Nanobody substitutions against a Crp/Fnr family transcriptional regulator

Our target is a Crp/Fnr family transcriptional regulator: MTHTASPRSTGSEPQRPWPRGTLLAKLPPASRTRLMELGSQRVYEHGEVLLYEQERSTHVVLLLGGFAKVTSNLGDGRVALLGIRMAGDTVGEMAALDGSPRAATVTACGRLLVRTIPREEFIALLRDLPDVNINVSGVISRRLRWANRRRVDFYGYPTRVRLARILVDLAATYGHAADEGIVFDIELTQDELGAMAGADADTAGRELRKLKSDGLIGTGYRRTAILDLKALRAMARLADGGHAG

Our starting binder is a nanobody: QVQLVESGGGLVQPGGSLRLSCAASGFTFESFYGAIIGWFRQAPGQGLEAVAAINSNGIRIYYADSVKGRFTISRDNSKNTLYLQMNSLRAEDTAVYYCAALGYDDEDDDDPYLYWGQGTLVTVSS

Predicted starting complex, target first:
């Protein structure tokens, strides 16, 4: 018998937690509310582009639901996948911070709910709330570390190992449990996975087919499954460090 | 030293209940950077099956179809413990149950961790 009505939040504090590691998850509730009040909502359908590489727009996009791919054109028709973004993160903040053209193309991967925030509103919030500014800097720092790890892996491991390391990282960051194993609902082509691993399309395709035929991964419409995580981690040469039991 | 220690297994009659606990040390579930914290099981002669899982924030929850409505996963961050409440147990629930976490235990870690417990046996028999 403890009907204690919770005091109403002073704002639109969300009922749902944000994915760990995202900007919204790291912000204190008051700061999160302030950021989520900015700009206006918009929905993108699968394949729609939010930001074009070299575009001179400066607004920030806060992702509220779904995924986005960050890509760059290689100049020969190929597209490099630079990263994945999920609900709770921003895209486009670098142009808002330094005025440069968009560094990459950002495309909806599935249905994507966002807030589009004018640069001036975003910058004003950063000045008002240093904890938002610190956490935006933290997001940029983590993205740089992730990119550097990919470069180091290229130097240190053969292609199959690099692909396995990418797949485990994606599963650990974006995955969820399902009947067939660990699944992430992000449609990634063999070329995109290869580009993340620093491998050409033919080599990446061959190694991915081997992973599938060995029963380590599976693919379906707009999803990838890790069928045998333990075996995939062993292939990725990921230590079970810290595990004592 | 990181450990996951399961407890609460045992022999139970069909229709009965058990509550499994998984105590973590060396990291916290609350601060774990990862998508999957959950329970897996392996019956004799079978492969490993995901039973129930939650993300580190507790919102995305998975249950295998075979356990939906009977099993409930929960987490108590103050005790750093994951629970699996198992009701209406059936003979086919007999298995070794493992607690597992996939993710990063520090946001600065470069490589993801997979932590497993040693398992606790659940036997459902008349």

The site combines the target's helical surface around Ala172 and Leu229 with loops around its Arg20 and Gly175. Nanobody numbering is sequential, with no antibody scheme. Nothing here is measured in a laboratory: structures and outcomes are all computed. Each design alters the best nanobody so far, which we call the template.

1. Think of proline 112 to leucine with leucine 114 to aspartate as a large downgrade to predicted binding. In the template's CDR3, Pro112 rests on target Val168 and Ala172, and Leu114 on target Leu229 and Arg233. The variant cannot be placed reliably, perhaps because it loosens the loop and brings charge to a greasy patch.

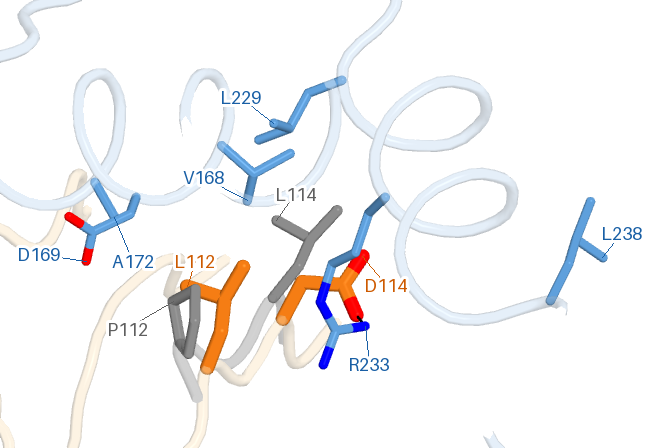
Proline 112 to leucine and leucine 114 to aspartate, with old side chains gray, new ones orange, and target residues including Val168, Ala172 and Leu229 blue. The close-ups each come from a single predicted structure, whose polar contacts are dashed; the text goes by what most predictions agree on, which may be fewer bonds.

2. Note that glycine 34 to asparagine with isoleucine 59 to tyrosine is expected to weaken the complex. Position 34 in CDR1 grazes target Ala172 either way. In CDR2, Tyr59 keeps isoleucine's contact with target Pro17 and adds a hydrogen bond to target Arg16. Elsewhere one contact forms and another goes, leaving no clear explanation.

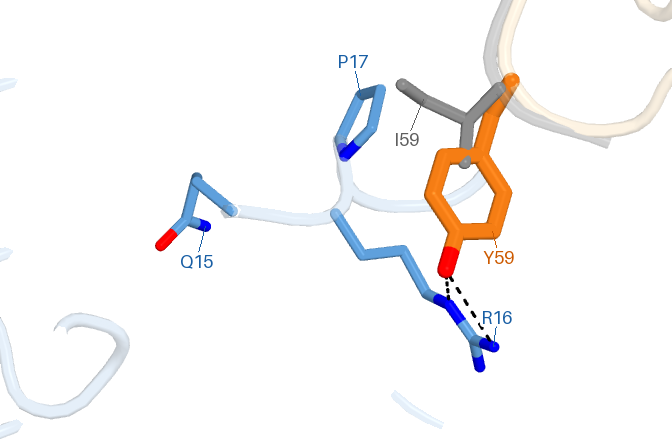
Isoleucine 59 to tyrosine beside target Gln15, Arg16 and Pro17.

3. Between the template and a design with serine 56 to aspartate and glycine 103 to isoleucine, the better predicted binder is the template, by far. Ser56 only brushes target Arg20, and Gly103 target Ala172. No dependable arrangement emerges for the variant; possibly CDR3 cannot accommodate a branched side chain there.

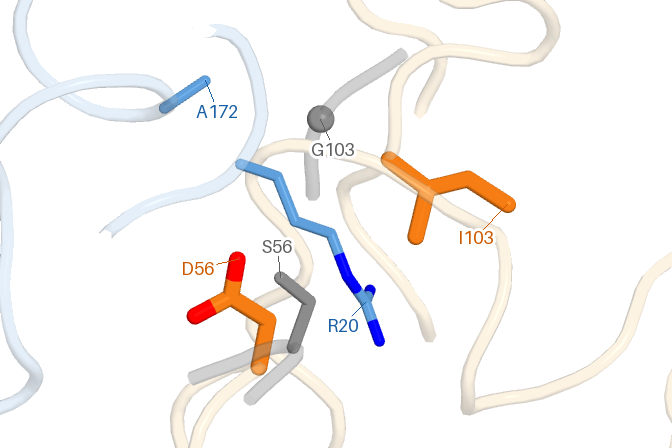
Serine 56 to aspartate and glycine 103 to isoleucine, with target Arg20 and Ala172.

4. According to the structural model, phenylalanine 32 to tyrosine with leucine 102 to tyrosine sharply decreases binding. Phe32 bonds to target Arg20 through its backbone, while Leu102 nestles against target Ala171, Ala172 and Leu229. A hydroxyl may suit that nonpolar patch poorly, though the variant's contacts are too uncertain to tell.

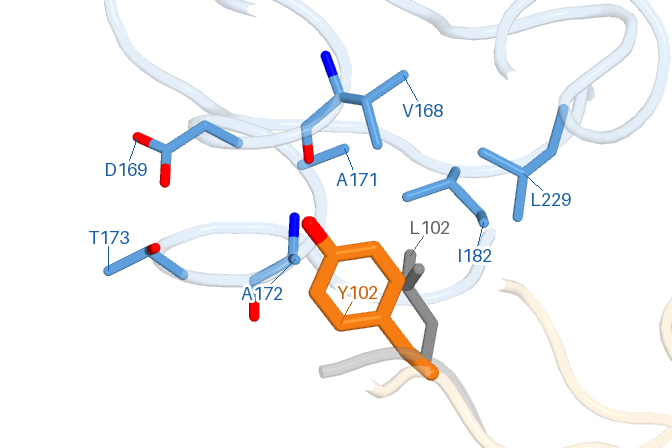
Leucine 102 to tyrosine, overlaid on the template's pose, near target Ala171, Ala172 and Leu229.

5. The modelled interface after serine 31 to tryptophan, tyrosine 62 to tryptophan and aspartate 108 to glutamate is plausibly far less stable. Ser31's backbone bonds to target Arg20, Asp108 skims target Arg145, and Tyr62 lies on target Ala177 and Ala178 while hydrogen bonding to Asp179. The variant finds no convincing placement, perhaps because of the added bulk or the missing hydroxyl.

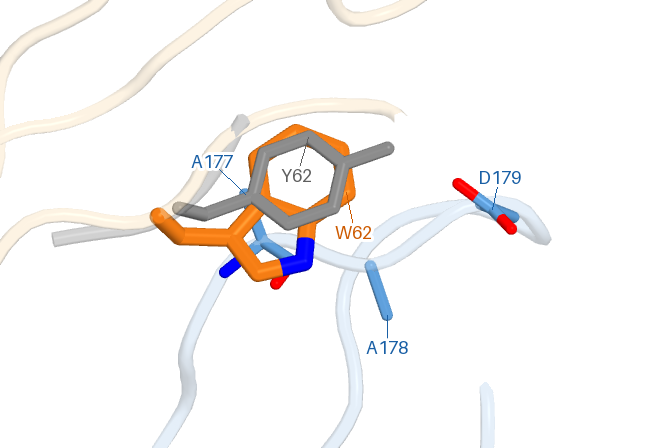
Tyrosine 62 to tryptophan, overlaid on the template's pose, near target Ala177, Ala178 and Asp179.

6. Think of glycine 34 to aspartate with glutamate 107 to arginine as a steep downgrade to predicted binding. Gly34 hardly meets the target, but Glu107 in CDR3 forms a salt bridge with target Lys26. Reversing that charge could turn attraction into repulsion, although we have no trustworthy structure of the variant.

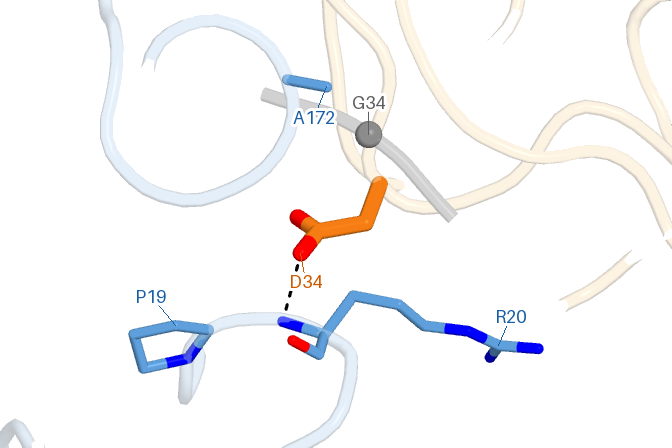
Glycine 34 to aspartate, with target Pro19, Arg20 and Ala172.

7. Note that glycine 58 to leucine with tyrosine 113 to arginine is expected to strengthen the complex. Leu58 just reaches target Pro19, where glycine makes no steady contact, and position 113 grazes target Arg233 as before. Binder Asn55 gains a hydrogen bond to the backbone of target Gly175, so CDR2 may settle better. This design becomes the template.

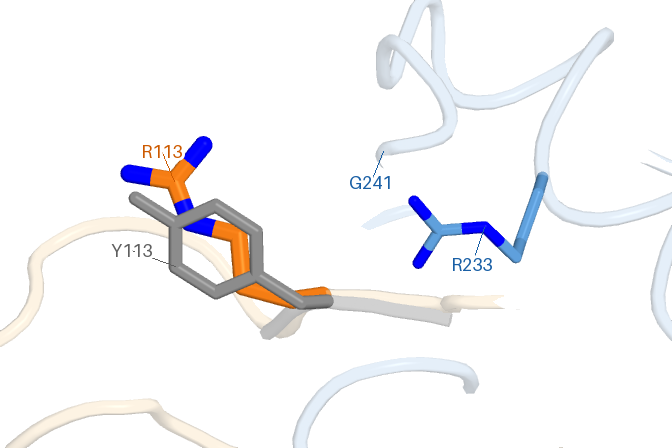
Tyrosine 113 to arginine near target Arg233 and Gly241.

8. Between the template and a design with isoleucine 59 to glycine, leucine 102 to phenylalanine and arginine 113 back to tyrosine, the better predicted binder is the variant. Phe102 keeps leucine's contacts with target Ala172 and Leu229 and adds Val168, Ala171 and Ile182, suggesting that the ring fills this hydrophobic pocket better. Gly59 gives up target Pro17, and position 113 stays peripheral. All three substitutions carry forward.

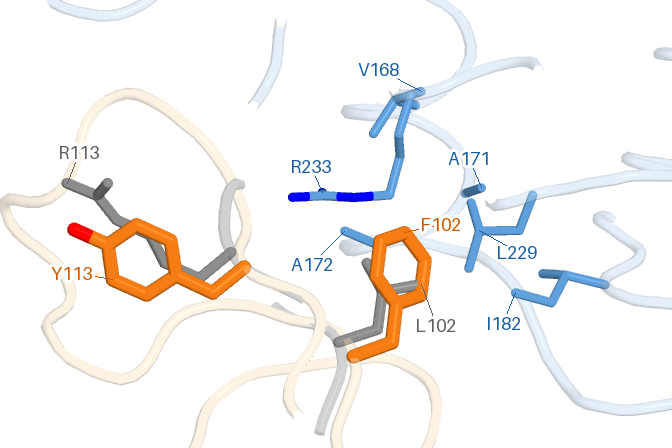
Leucine 102 to phenylalanine and arginine 113 to tyrosine, with target Val168, Ile182, Leu229 and Arg233.

9. According to the structural model, combining glutamate 30 to glutamine, isoleucine 36 to methionine and tyrosine 62 to valine decreases binding. Position 30 has no steady contact either way, and Met36 preserves the packing on target Ala177 and Ile182. Val62 loses tyrosine's hold on target Ala177 through Asp179 and meets target Met1 as the binder shifts. Valine may be too short, and it lacks a hydroxyl.

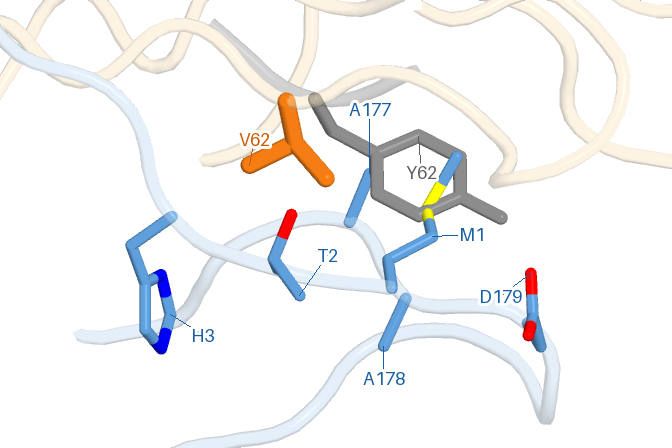
Tyrosine 62 to valine, with target Met1 through His3 and Ala177 through Asp179.

10. The modelled interface after asparagine 57 to leucine, tyrosine 104 to tryptophan and leucine 114 to valine is plausibly less stable. Leu57 cannot make asparagine's hydrogen bonds to the target backbone at Arg20 and Thr173. Trp104 loses the bond to target Asp169, and Val114 no longer reaches target Leu229. The binder shifts, and any of these losses could contribute.

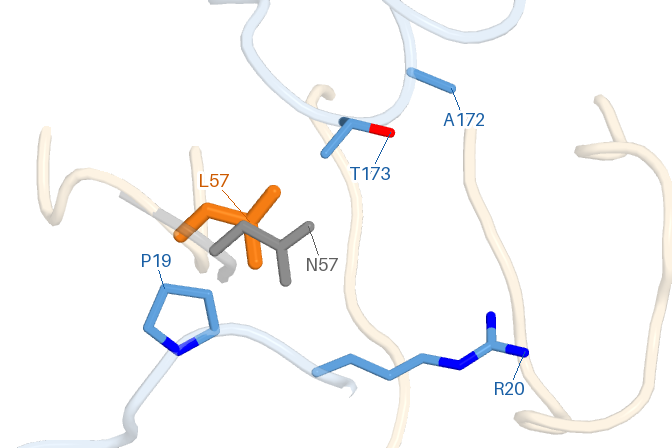
Asparagine 57 to leucine near target Pro19, Arg20 and Thr173.

11. Think of isoleucine 61 to leucine, phenylalanine 102 to histidine and tyrosine 104 to phenylalanine together as a downgrade to predicted binding. Position 61 stays off the interface. The smaller, more polar His102 loses target Val168, Ala171 and Ile182, while Phe104 keeps target Ala172 but has no hydroxyl for Asp169. Both changes may cost something.

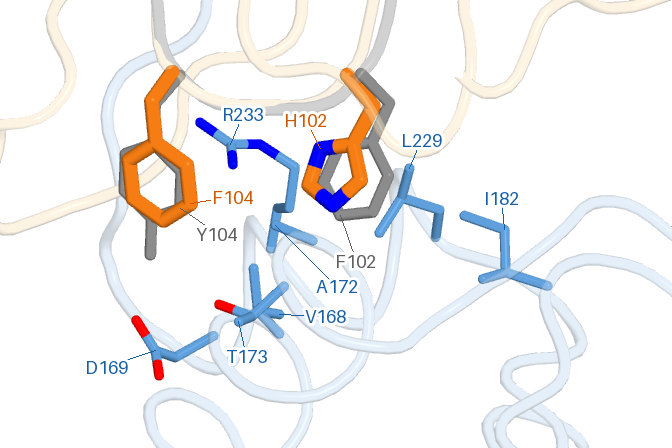
Phenylalanine 102 to histidine and tyrosine 104 to phenylalanine, with target Val168, Asp169, Ala172 and Ile182.

12. Note that serine 56 to proline with arginine 60 to histidine is expected to strengthen the complex. His60 gives up arginine's hydrogen bond to target His176 and salt bridge with Asp185, and Pro56 gains only a glancing contact with target Arg20. However, binder Asn57 now packs against that arginine and bonds to it backbone to backbone, while binder Leu58 settles on target Pro19. Proline may hold CDR2 in a helpful shape. Both substitutions enter the template.

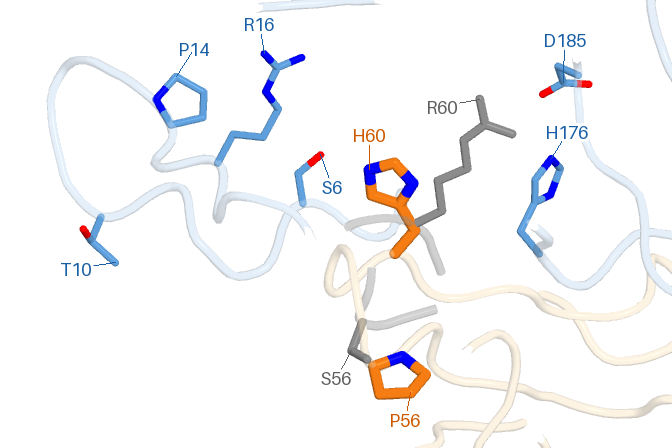
Arginine 60 to histidine and serine 56 to proline, with target Arg16, His176 and Asp185.

13. Between the template and a design with leucine 58 to glycine and phenylalanine 102 to tyrosine, the better predicted binder is the template, by a wide margin. Gly58 loses the packing on target Pro19. Tyr102 stays in the pocket and bonds to the backbone of target Val168, but binder Tyr104 loses its bond to target Thr173. The new bond apparently cannot offset the losses.

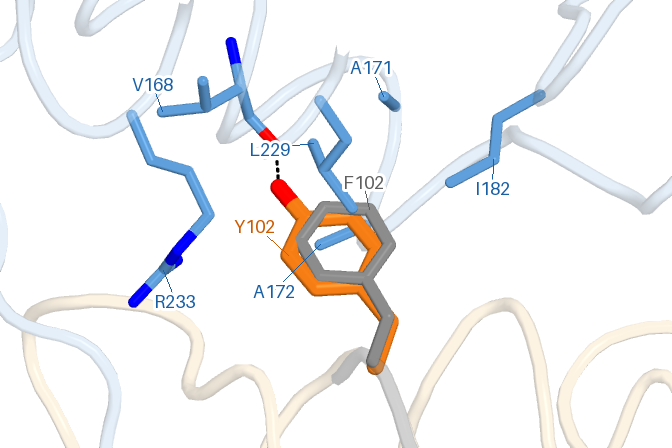
Phenylalanine 102 to tyrosine among target Val168, Ile182, Leu229 and Arg233.

14. According to the structural model, tyrosine 104 to leucine with tyrosine 115 to serine greatly decreases binding. Leu104 loses the hydrogen bonds to target Asp169 and Thr173 and the packing on Ala172. Ser115 scarcely reaches target Gly241, where tyrosine rests. Binder Asn57 and Leu58 also lose contacts, so trimming these rings may unsettle the wider interface.

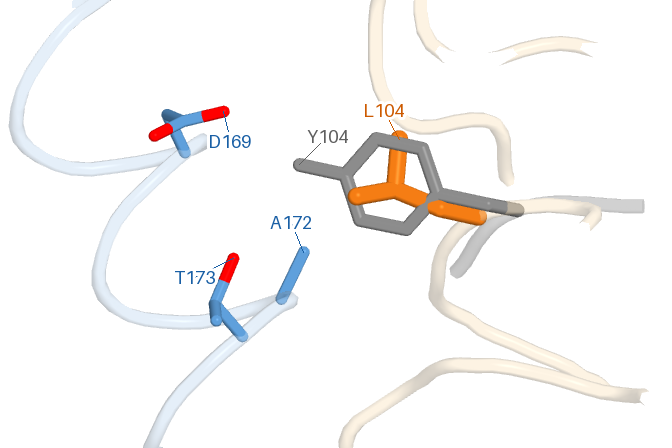
Tyrosine 104 to leucine beside target Asp169, Ala172 and Thr173.

15. The modelled interface after histidine 60 to arginine, phenylalanine 102 to leucine and tyrosine 113 to lysine is plausibly much less stable. Arg60 recovers none of its earlier contacts, and position 113 remains marginal. Leu102 loses target Val168 and Ala171, probably underfilling the pocket. Binder Asn57 also loses its packing and backbone bond with target Arg20, and binder Asp110 trades target Arg149 for Arg145.

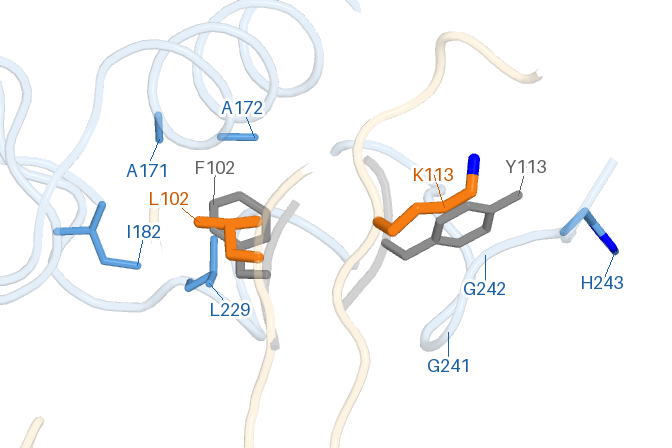
Phenylalanine 102 to leucine and tyrosine 113 to lysine, with target Ala171, Ile182, Leu229 and Gly241.

16. Think of alanine 35 to serine with phenylalanine 102 to tyrosine as a downgrade to predicted binding. Ser35 keeps alanine's contacts and adds a hydrogen bond to the target backbone at Ala171, as Tyr102 does at target Val168. Yet binder Tyr104 again loses its bond to target Thr173, and binder Asn57 its packing on target Pro19 and Arg20. The extra hydroxyls may displace more useful contacts, and the template stands.

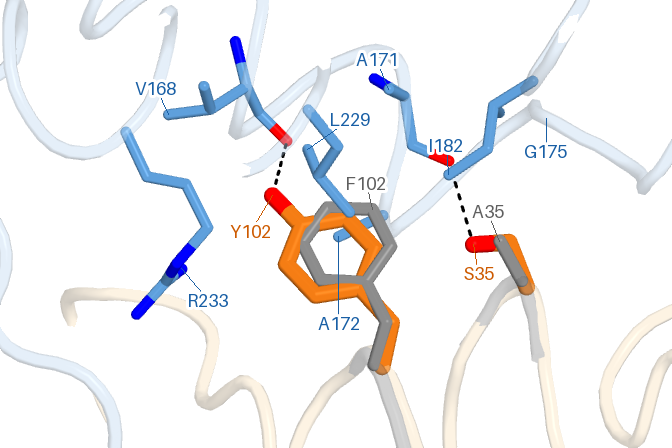
Phenylalanine 102 to tyrosine and alanine 35 to serine, with target Val168, Ala171, Ala172 and Gly175.

The best overall is design 12, predicted to bind far better than the start, with a confidently modelled interface. It differs from the start by Pro56, Leu58, Gly59, His60 and Phe102: QVQLVESGGGLVQPGGSLRLSCAASGFTFESFYGAIIGWFRQAPGQGLEAVAAINPNLGHIYYADSVKGRFTISRDNSKNTLYLQMNSLRAEDTAVYYCAAFGYDDEDDDDPYLYWGQGTLVTVSS

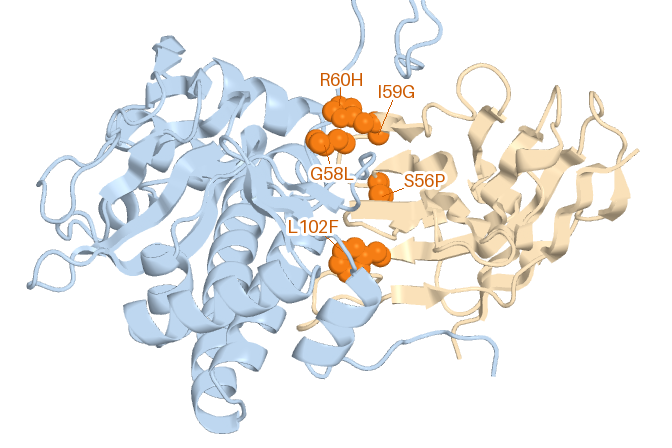
The final complex, with the target pale blue, the binder pale orange, and side chains that differ from the start as orange spheres.

So what does this target want? Substitutions always come in groups here, so individual preferences are inferences. The predictions favor a nonpolar ring, phenylalanine, at binder position 102, in the pocket lined by target Val168, Ala171, Ala172, Ile182 and Leu229. They favor tyrosines that both pack and hydrogen bond, with Tyr104 facing target Asp169 and Thr173, and Tyr62 facing target Asp179. In CDR2, they favor polar Asn57 and hydrophobic Leu58 against the target's Pro19 and Arg20 loop.

The favored design also keeps nonpolar Pro112 and Leu114 against the target helices, and acidic Asp110 and Asp111 paired with target Arg149 and Arg165. The predictions argue against smaller or more polar residues at binder position 102, replacing either of those tyrosines, and adding hydrogen bonds at the expense of neighboring contacts.